Client: What is the target, and where is its site?

Consultant: It is a DUF3168 domain-containing protein from Rhodobacterales. The site spans helices and their neighbouring loops.

Client: Here is the target sequence: MADGYVTATMAGLIAALLADPGVTGIVGDRVVDEPGEGIGFPYIRLGRLEPVADDTDGTLGALVQAGLVVHSRPGQSGGRVEAARICEAIQAGLHRSETLICDGFTVVDVEVQTWAVDRARDGKSYEGRVALTVRLSA

My starting antibody Fv, numbered sequentially along each chain, is: VH: EVQLQQSGPDLVKPGASVKISCKTSGYTFTYYLIHWVKQSHGKSLEWIGGIATRNDITSYNQKFKDKATMTVDKSSSTGYMELRSLTSEDSAVYYCTRGMGSENNEDDGEYWGQGTLVTVSS VL: DIQMTQTTSSLSASLGDRVTITCSASQGIKSYLNWYQQKPDGTVKLLIYYASELESGVPSRFSGSGSGTDYSLTISNLEPEDIATYYCQQSLKYPLTFGGGTKLEIK

Here is the predicted structure of the unmutated complex.
Amino acid sequence: MADGYVTATMAGLIAALLADPGVTGIVGDRVVDEPGEGIGFPYIRLGRLEPVADDTDGTLGALVQAGLVVHSRPGQSGGRVEAARICEAIQAGLHRSETLICDGFTVVDVEVQTWAVDRARDGKSYEGRVALTVRLSA
Amino acid sequence: EVQLQQSGPDLVKPGASVKISCKTSGYTFTYYLIHWVKQSHGKSLEWIGGIATRNDITSYNQKFKDKATMTVDKSSSTGYMELRSLTSEDSAVYYCTRGMGSENNEDDGEYWGQGTLVTVSS
Amino acid sequence: DIQMTQTTSSLSASLGDRVTITCSASQGIKSYLNWYQQKPDGTVKLLIYYASELESGVPSRFSGSGSGTDYSLTISNLEPEDIATYYCQQSLKYPLTFGGGTKLEIK
Repeated sequence: MADGYVTATMAGLIAALLADPGVTGIVGDRVVDEPGEGIGFPYIRLGRLEPVADDTDGTLGALVQAGLVVHSRPGQSGGRVEAARICEAIQAGLHRSETLICDGFTVVDVEVQTWAVDRARDGKSYEGRVALTVRLSA
Repeated sequence: EVQLQQSGPDLVKPGASVKISCKTSGYTFTYYLIHWVKQSHGKSLEWIGGIATRNDITSYNQKFKDKATMTVDKSSSTGYMELRSLTSEDSAVYYCTRGMGSENNEDDGEYWGQGTLVTVSS
Repeated sequence: DIQMTQTTSSLSASLGDRVTITCSASQGIKSYLNWYQQKPDGTVKLLIYYASELESGVPSRFSGSGSGTDYSLTISNLEPEDIATYYCQQSLKYPLTFGGGTKLEIK
């Protein structure tokens, strides 16, 4: 699989989320590939990133299947609302984005496929999982 | 306790530059954005820009793109904004803010510095 | 850019009154709307975020409502400390934009 698609998509997604006030107004600067110990809630981390070759019309390209994972630990009256709002903000900012930049590539399309919020295994927090695709051409 | 302490007031001449500091304490600097806001006397608030402190990603209001430069120093937990080619229209109070965030919906909210008055003589 | 409009620039009310300040956006902002209080000394404080969520430490006499393009801030049982200028601000898209402000004065 060609190099660079995953790295460019990862950096591009982080930058796009950090430039989106709908997202940063809830998660702040807490958009990370790997959370450090003591990262505060809520935060967004990168999940799986998987490139699939997508050469069309004589142009080299890839479809990058990407996951974003929202971590929320609401207080006494919380529940899943915070995680859902973050997922909605991610969708609003990324779905069919015309501003996502993946350095070294042309971003052809960005599609948020689906998202869902579930209670995490610890019983104390919620996880929002956003599945999206980024179509790149070289 | 979250604090944003801005540098003191500046009286400057037209054409000069000024660099305003925003020293933060009481929180993890790289988890929050720093925003800068202008308020001319008797006027509304104007957003200048914001900087993601972990990786220095900046977003500027187009109106200020050629006027302001935002930077951070992670080692001192300090944000900076430089204003260049000053004119009388740049005379204003400038605020830094820590963008909103939360932990368990118990976040400390959004915090504002005390403001820095910049006066451009003449 | 999304323009934020507060048509009432100044408003006088008596202590104990219920006061409503309005704000409209030039396009839908999906409840990405904050309300700020600026005291006469220049101190700025977030009151309401996401149109209706009360910031921690803000008295419950403050409330926010609205959707789409039209939003409002309500202060029930007005108190002397509420003398301030109130600004709405959209947080949906950069550049972040503020309304022109509504100065609240006590009769």

Consultant: Every structure and binding effect I describe comes from computation, not experiment.

Client: Would ordering heavy-chain Y31P with light-chain L92V give me a better binder?

Consultant: No, a worse one is predicted. Proline keeps the backbone hydrogen bond with target D29 but loses tyrosine's packing against target I39, a plausible cost. Light-chain position 92 only grazes the target either way.

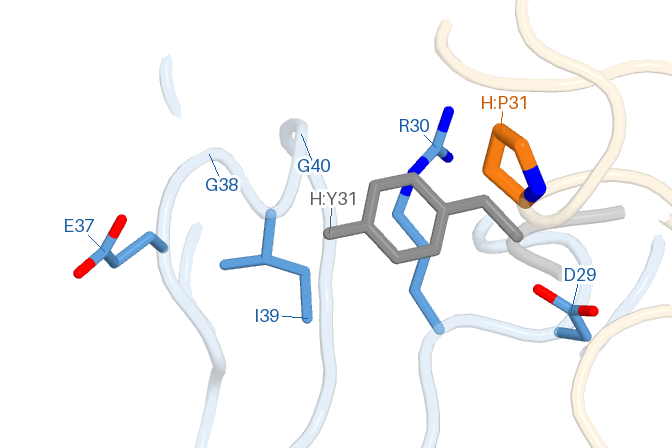
Heavy-chain Y31P, old side chain gray and new orange, with target residues including D29, R30 and I39 in blue. The close-ups each come from a single predicted structure, whose polar contacts are dashed; only those that persist from model to model count as bonds in the text.

Client: Does heavy-chain G101Y with light-chain E53Q improve binding?

Consultant: No, predicted binding is far worse, with no reliable pose. Neutral glutamine cannot preserve the salt bridge to target R85, which may matter, but this step doesn't separate the mutations.

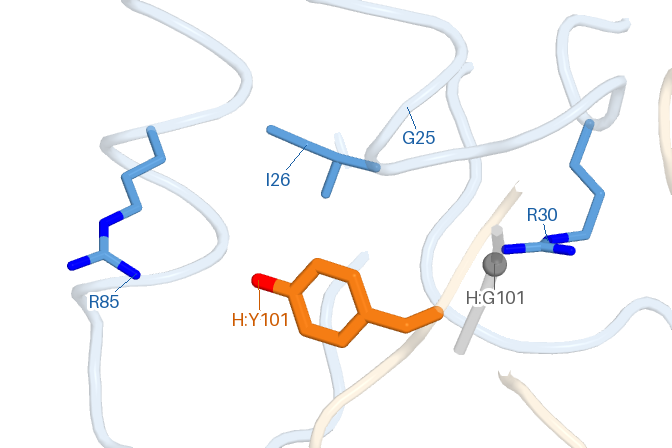
Heavy-chain G101Y overlaid on the earlier pose, near target G25, I26 and R30.

Client: Is heavy-chain N55R/I57D/G101L/S102N harmful or helpful?

Consultant: Very harmful, the prediction suggests. Heavy-chain I57 originally rests against target A15, and S102 hydrogen-bonds to target R30 and E82. The variant cannot be placed confidently, so the cause is unclear.

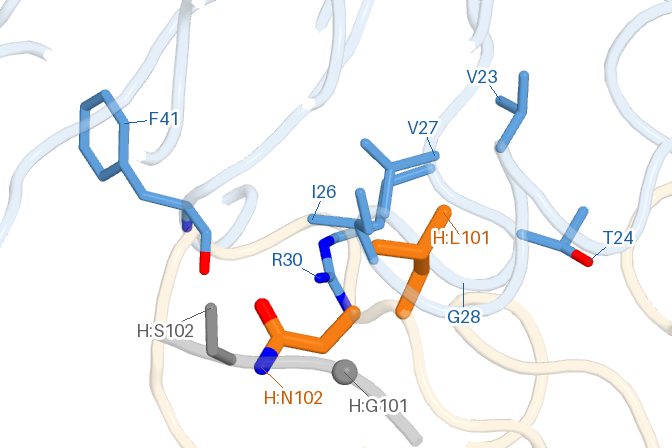
Heavy-chain G101L/S102N overlaid on the earlier pose, near target I26, R30 and F41.

Client: True or false: heavy-chain S102R with light-chain E53D would boost affinity.

Consultant: True, predicted affinity rises, and this becomes the working design. Arginine replaces serine's hydrogen bond to target E82 with a salt bridge and adds a backbone bond with target I26. The shorter aspartate still pairs with target R85. Either mutation could contribute.

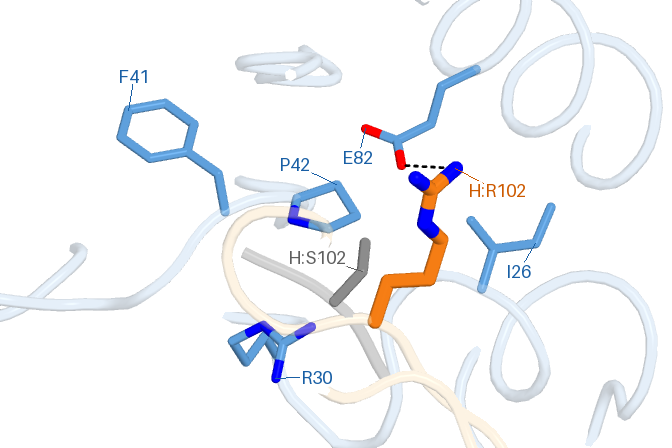
Heavy-chain S102R with target I26, R30, P42 and E82.

Client: Would heavy-chain N55L with light-chain S91A give me a better binder?

Consultant: Yes, a far better one in the prediction, so both carry forward. Before and after, heavy-chain position 55 only brushes target I14 and L18, and light-chain position 91 target P21 and G22. Less polar side chains may suit these nonpolar neighbours. Nearby, heavy-chain R54 gains a hydrogen bond to target D29's backbone.

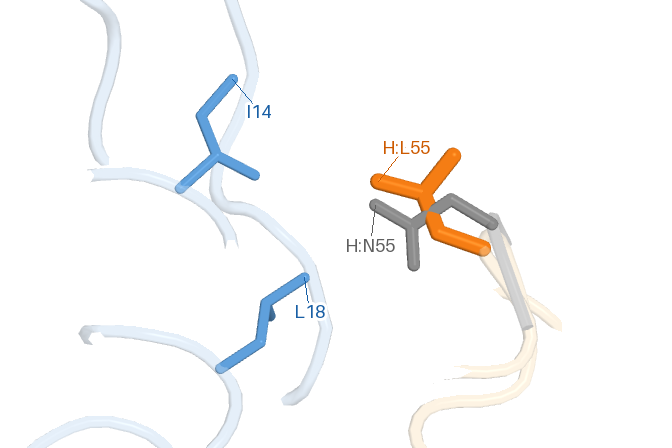
Heavy-chain N55L beside target I14 and L18.

Client: Does heavy-chain A52H with light-chain Y94W strengthen binding?

Consultant: No, modelled binding is much weaker, without a dependable pose. The alanine lies against target L18, the tyrosine against target A19 and P21. Larger replacements might crowd either spot.

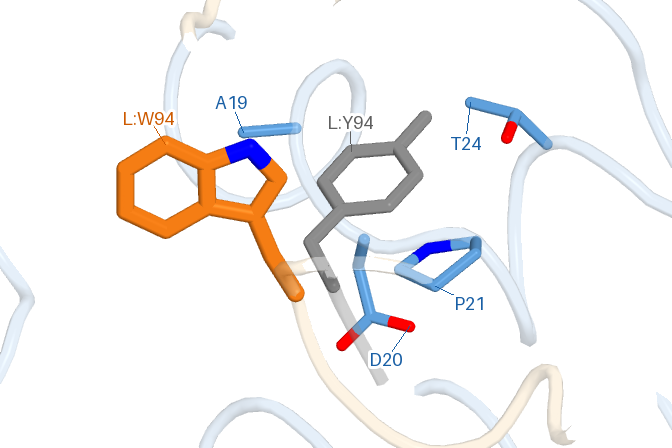
Light-chain Y94W near target A19, D20, P21 and T24.

Client: Is heavy-chain A52S with light-chain Y50K/A91R/Y94W harmful or helpful?

Consultant: Severely harmful by prediction, and the pose is unresolved. Lysine replaces a ring lying against target R85, possibly bringing like charges together. Light-chain Y94W also recurs, though again with other mutations.

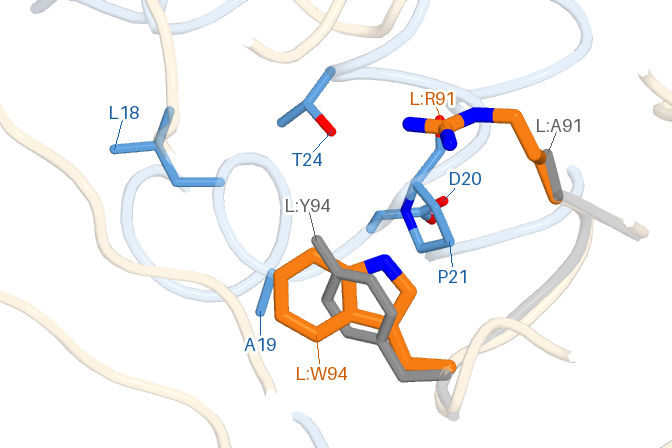
Light-chain A91R/Y94W overlaid on the earlier pose, near target A19, P21 and T24.

Client: True or false: heavy-chain R54Y with light-chain Y94M would raise affinity.

Consultant: False; computed affinity falls sharply and the pose moves. Tyrosine loses arginine's salt bridge to target D29 and its hydrogen bonds to the backbone of target D29 and V31. Methionine still meets target A19 and P21, so losing arginine seems the likelier cause.

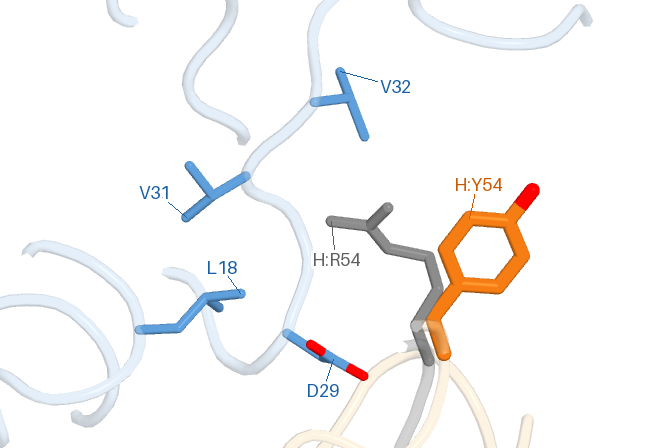
Heavy-chain R54Y with target L18, D29, V31 and V32.

Client: Would ordering heavy-chain Y31D/G101Y get me a better binder?

Consultant: No, an equivalent one is expected, so neither is kept. Aspartate gives up contacts with target G38 and I39, while the new tyrosine settles against target G25 and I26. Loss and gain may cancel. Tyrosine can evidently fit here, casting suspicion on the earlier light-chain E53Q.

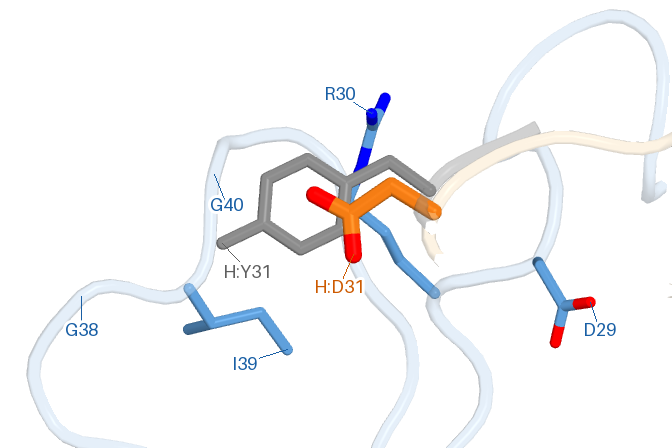
Heavy-chain Y31D with target D29, R30, G38 and I39.

Client: Does heavy-chain I57R/R102S make it bind better?

Consultant: No, predicted binding drops steeply. Heavy-chain position 57 loses its packing with target L18, which probably prefers a hydrophobic partner. Serine hydrogen-bonds to target E82 but lacks arginine's contacts with target I26, R30 and P42.

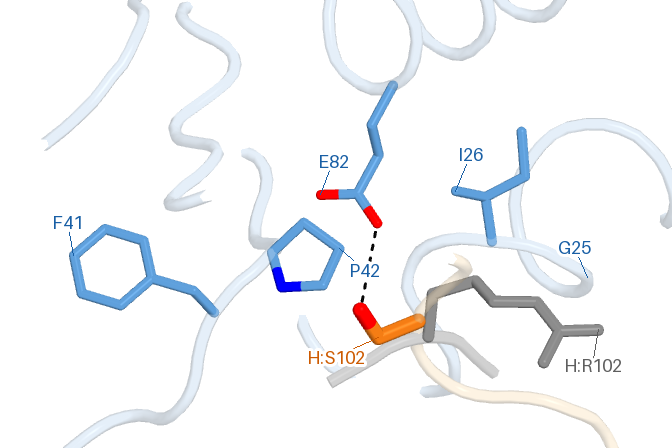
Heavy-chain R102S with target I26, P42 and E82.

Client: Is heavy-chain Y31F/L55N harmful or helpful?

Consultant: Harmful, as modelled. Phenylalanine keeps the ring packing but has no hydroxyl to bond with target G38's backbone. Asparagine returns polarity beside target I14 and L18, and heavy-chain I57 loses its packing on the latter. Either mutation could be responsible.

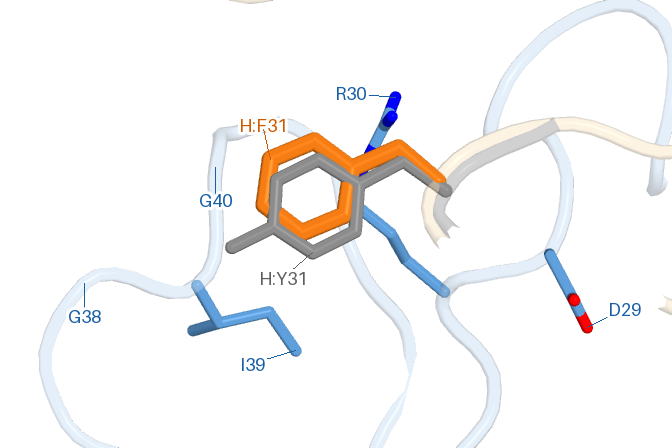
Heavy-chain Y31F with target R30, G38 and I39.

Client: True or false: heavy-chain M100V with light-chain L92Q would boost affinity.

Consultant: False; predicted affinity stays about level, and the working design stands. Old and new residues alike only skim the target, around its G25 and P21 respectively, which may explain the tolerance.

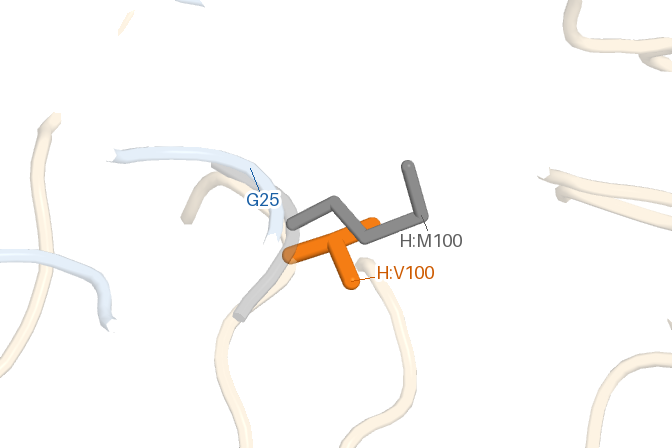
Heavy-chain M100V beside target G25.

Client: Would heavy-chain Y32D/M100H/R102E with light-chain A91Y be a better binder?

Consultant: No, it is predicted to be far worse. Glutamate loses arginine's hold on target I26, R30 and P42, while heavy-chain L33 and T53 lose contacts with target D29. The new tyrosine engages target P21 and G22, apparently without compensating. Added acids may sit poorly near target D29 and E82.

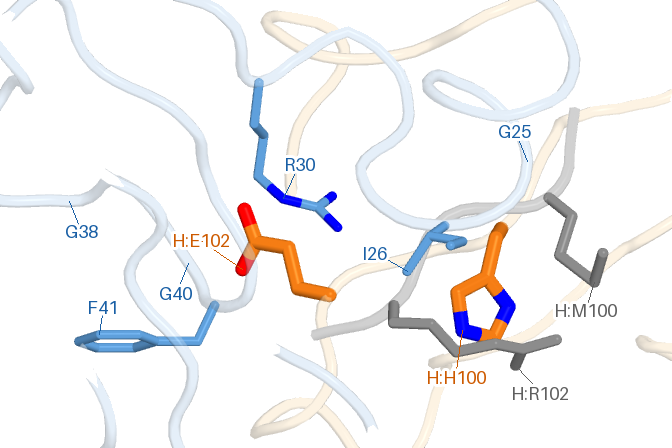
Heavy-chain M100H/R102E near target I26, R30 and F41, with the old binder overlaid on the new pose.

Client: Does heavy-chain M100L/G101P/R102S/E103G improve binding?

Consultant: Yes, computed binding goes up, making this the working design. Leucine nestles against target G25, I26 and G28, which methionine only skims. Heavy-chain positions 102 and 103 disengage, but heavy-chain D108 gains a salt bridge to target R30, and heavy-chain N105 bonds to target F41's backbone. Rigid proline and flexible glycine may reshape the loop so that arginine becomes dispensable, though this step isolates no mutation.

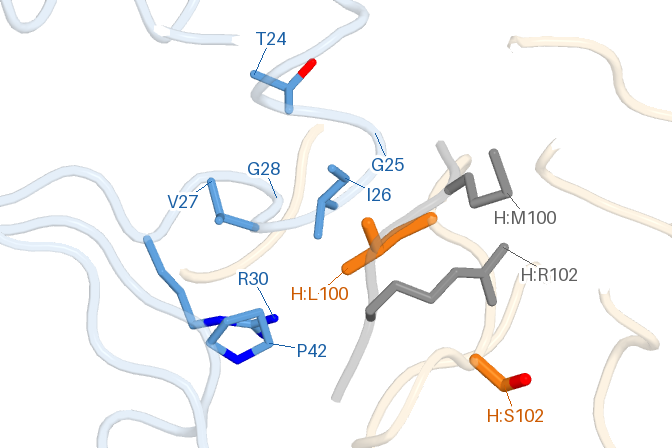
Heavy-chain M100L/R102S with target G25, I26, G28 and R30.

Client: Is heavy-chain L33F/L100M harmful or helpful?

Consultant: Very harmful, according to the prediction. Methionine gives up leucine's packing and merely grazes target G25. Phenylalanine retains its position's contacts and also reaches target L18, so an added contact is no guarantee of improvement.

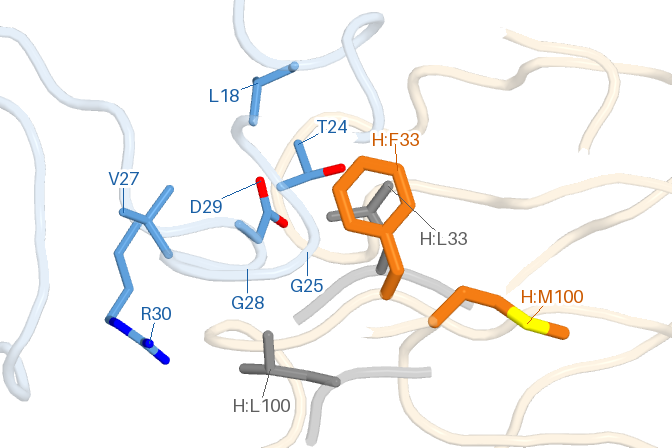
Heavy-chain L33F/L100M with target L18, T24, G25 and G28.

Client: True or false: heavy-chain T30V with light-chain Y32R would increase affinity.

Consultant: False; expected affinity hardly changes, so neither carries forward. Arginine lies against target G22 as tyrosine does, adding a hydrogen bond to its backbone. Heavy-chain position 30 stays at the fringe of target D29.

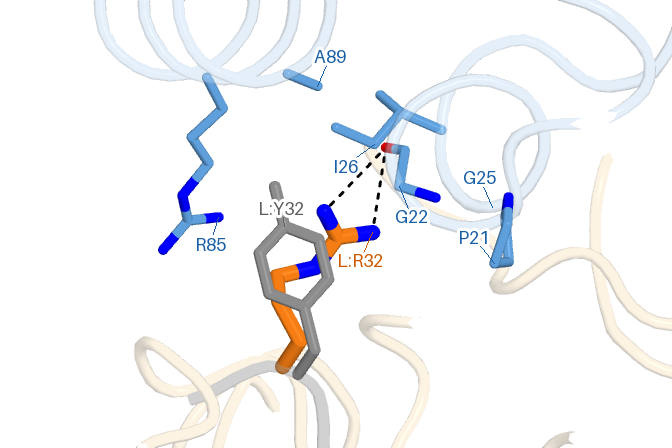
Light-chain Y32R with target P21, G22 and R85.

Client: Would ordering heavy-chain Y32G/L55E/L100V with light-chain K93L give me a better binder?

Consultant: No, a much worse one is predicted. The shorter valine loses packing on target G25, glutamate puts a charge against hydrophobic target L18, and heavy-chain R54 loses its salt bridge to target D29. Any of these might hurt. The glycine and light-chain leucine remain peripheral.

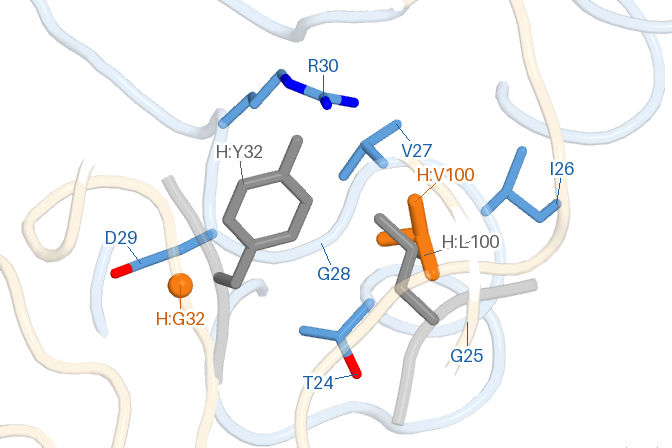
Heavy-chain Y32G/L100V with target G25, I26, G28 and D29.

Client: Which design comes out best overall?

Consultant: The one carrying heavy-chain N55L/M100L/G101P/E103G and light-chain E53D/S91A, with heavy-chain position 102 back to serine. It is predicted to bind far better than the start, with a confidently modelled interface.

Its sequence is: VH: EVQLQQSGPDLVKPGASVKISCKTSGYTFTYYLIHWVKQSHGKSLEWIGGIATRLDITSYNQKFKDKATMTVDKSSSTGYMELRSLTSEDSAVYYCTRGLPSGNNEDDGEYWGQGTLVTVSS VL: DIQMTQTTSSLSASLGDRVTITCSASQGIKSYLNWYQQKPDGTVKLLIYYASDLESGVPSRFSGSGSGTDYSLTISNLEPEDIATYYCQQALKYPLTFGGGTKLEIK

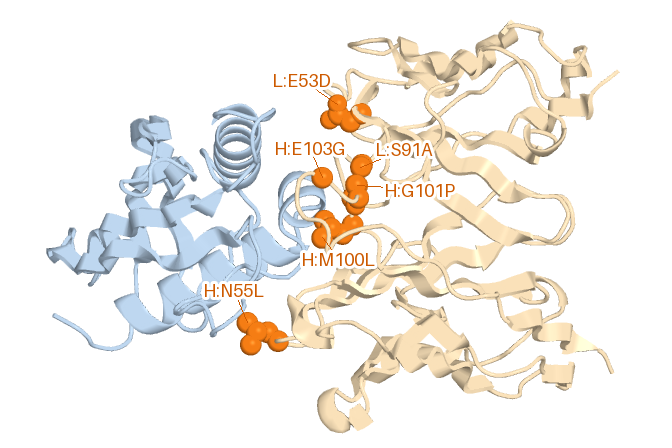
The final complex, target pale blue and binder pale orange, with side chains that differ from the start as orange spheres.

Client: So what does this target want from a binder?

Consultant: The predictions favor matched charges: heavy-chain R54 against target D29, heavy-chain D108 against target R30, and an acid at light-chain position 53 against target R85. They favor tyrosine at heavy-chain position 31 for target R30 and I39, and retain light-chain Y50 on target R85 and light-chain Y94 on target A19 and P21.

Around target A15 and L18, they prefer nonpolar heavy-chain A52, L55 and I57. Heavy-chain leucines 33 and 100 cover the target stretch from T24 to D29, while heavy-chain N104 and N105 supply hydrogen bonds to target E82 and F41.

They disfavor designs that charge heavy-chain positions 55 or 57, remove heavy-chain R54, or enlarge heavy-chain L33, heavy-chain A52 or light-chain Y94. Because every step combines mutations, these single-position preferences remain inferences.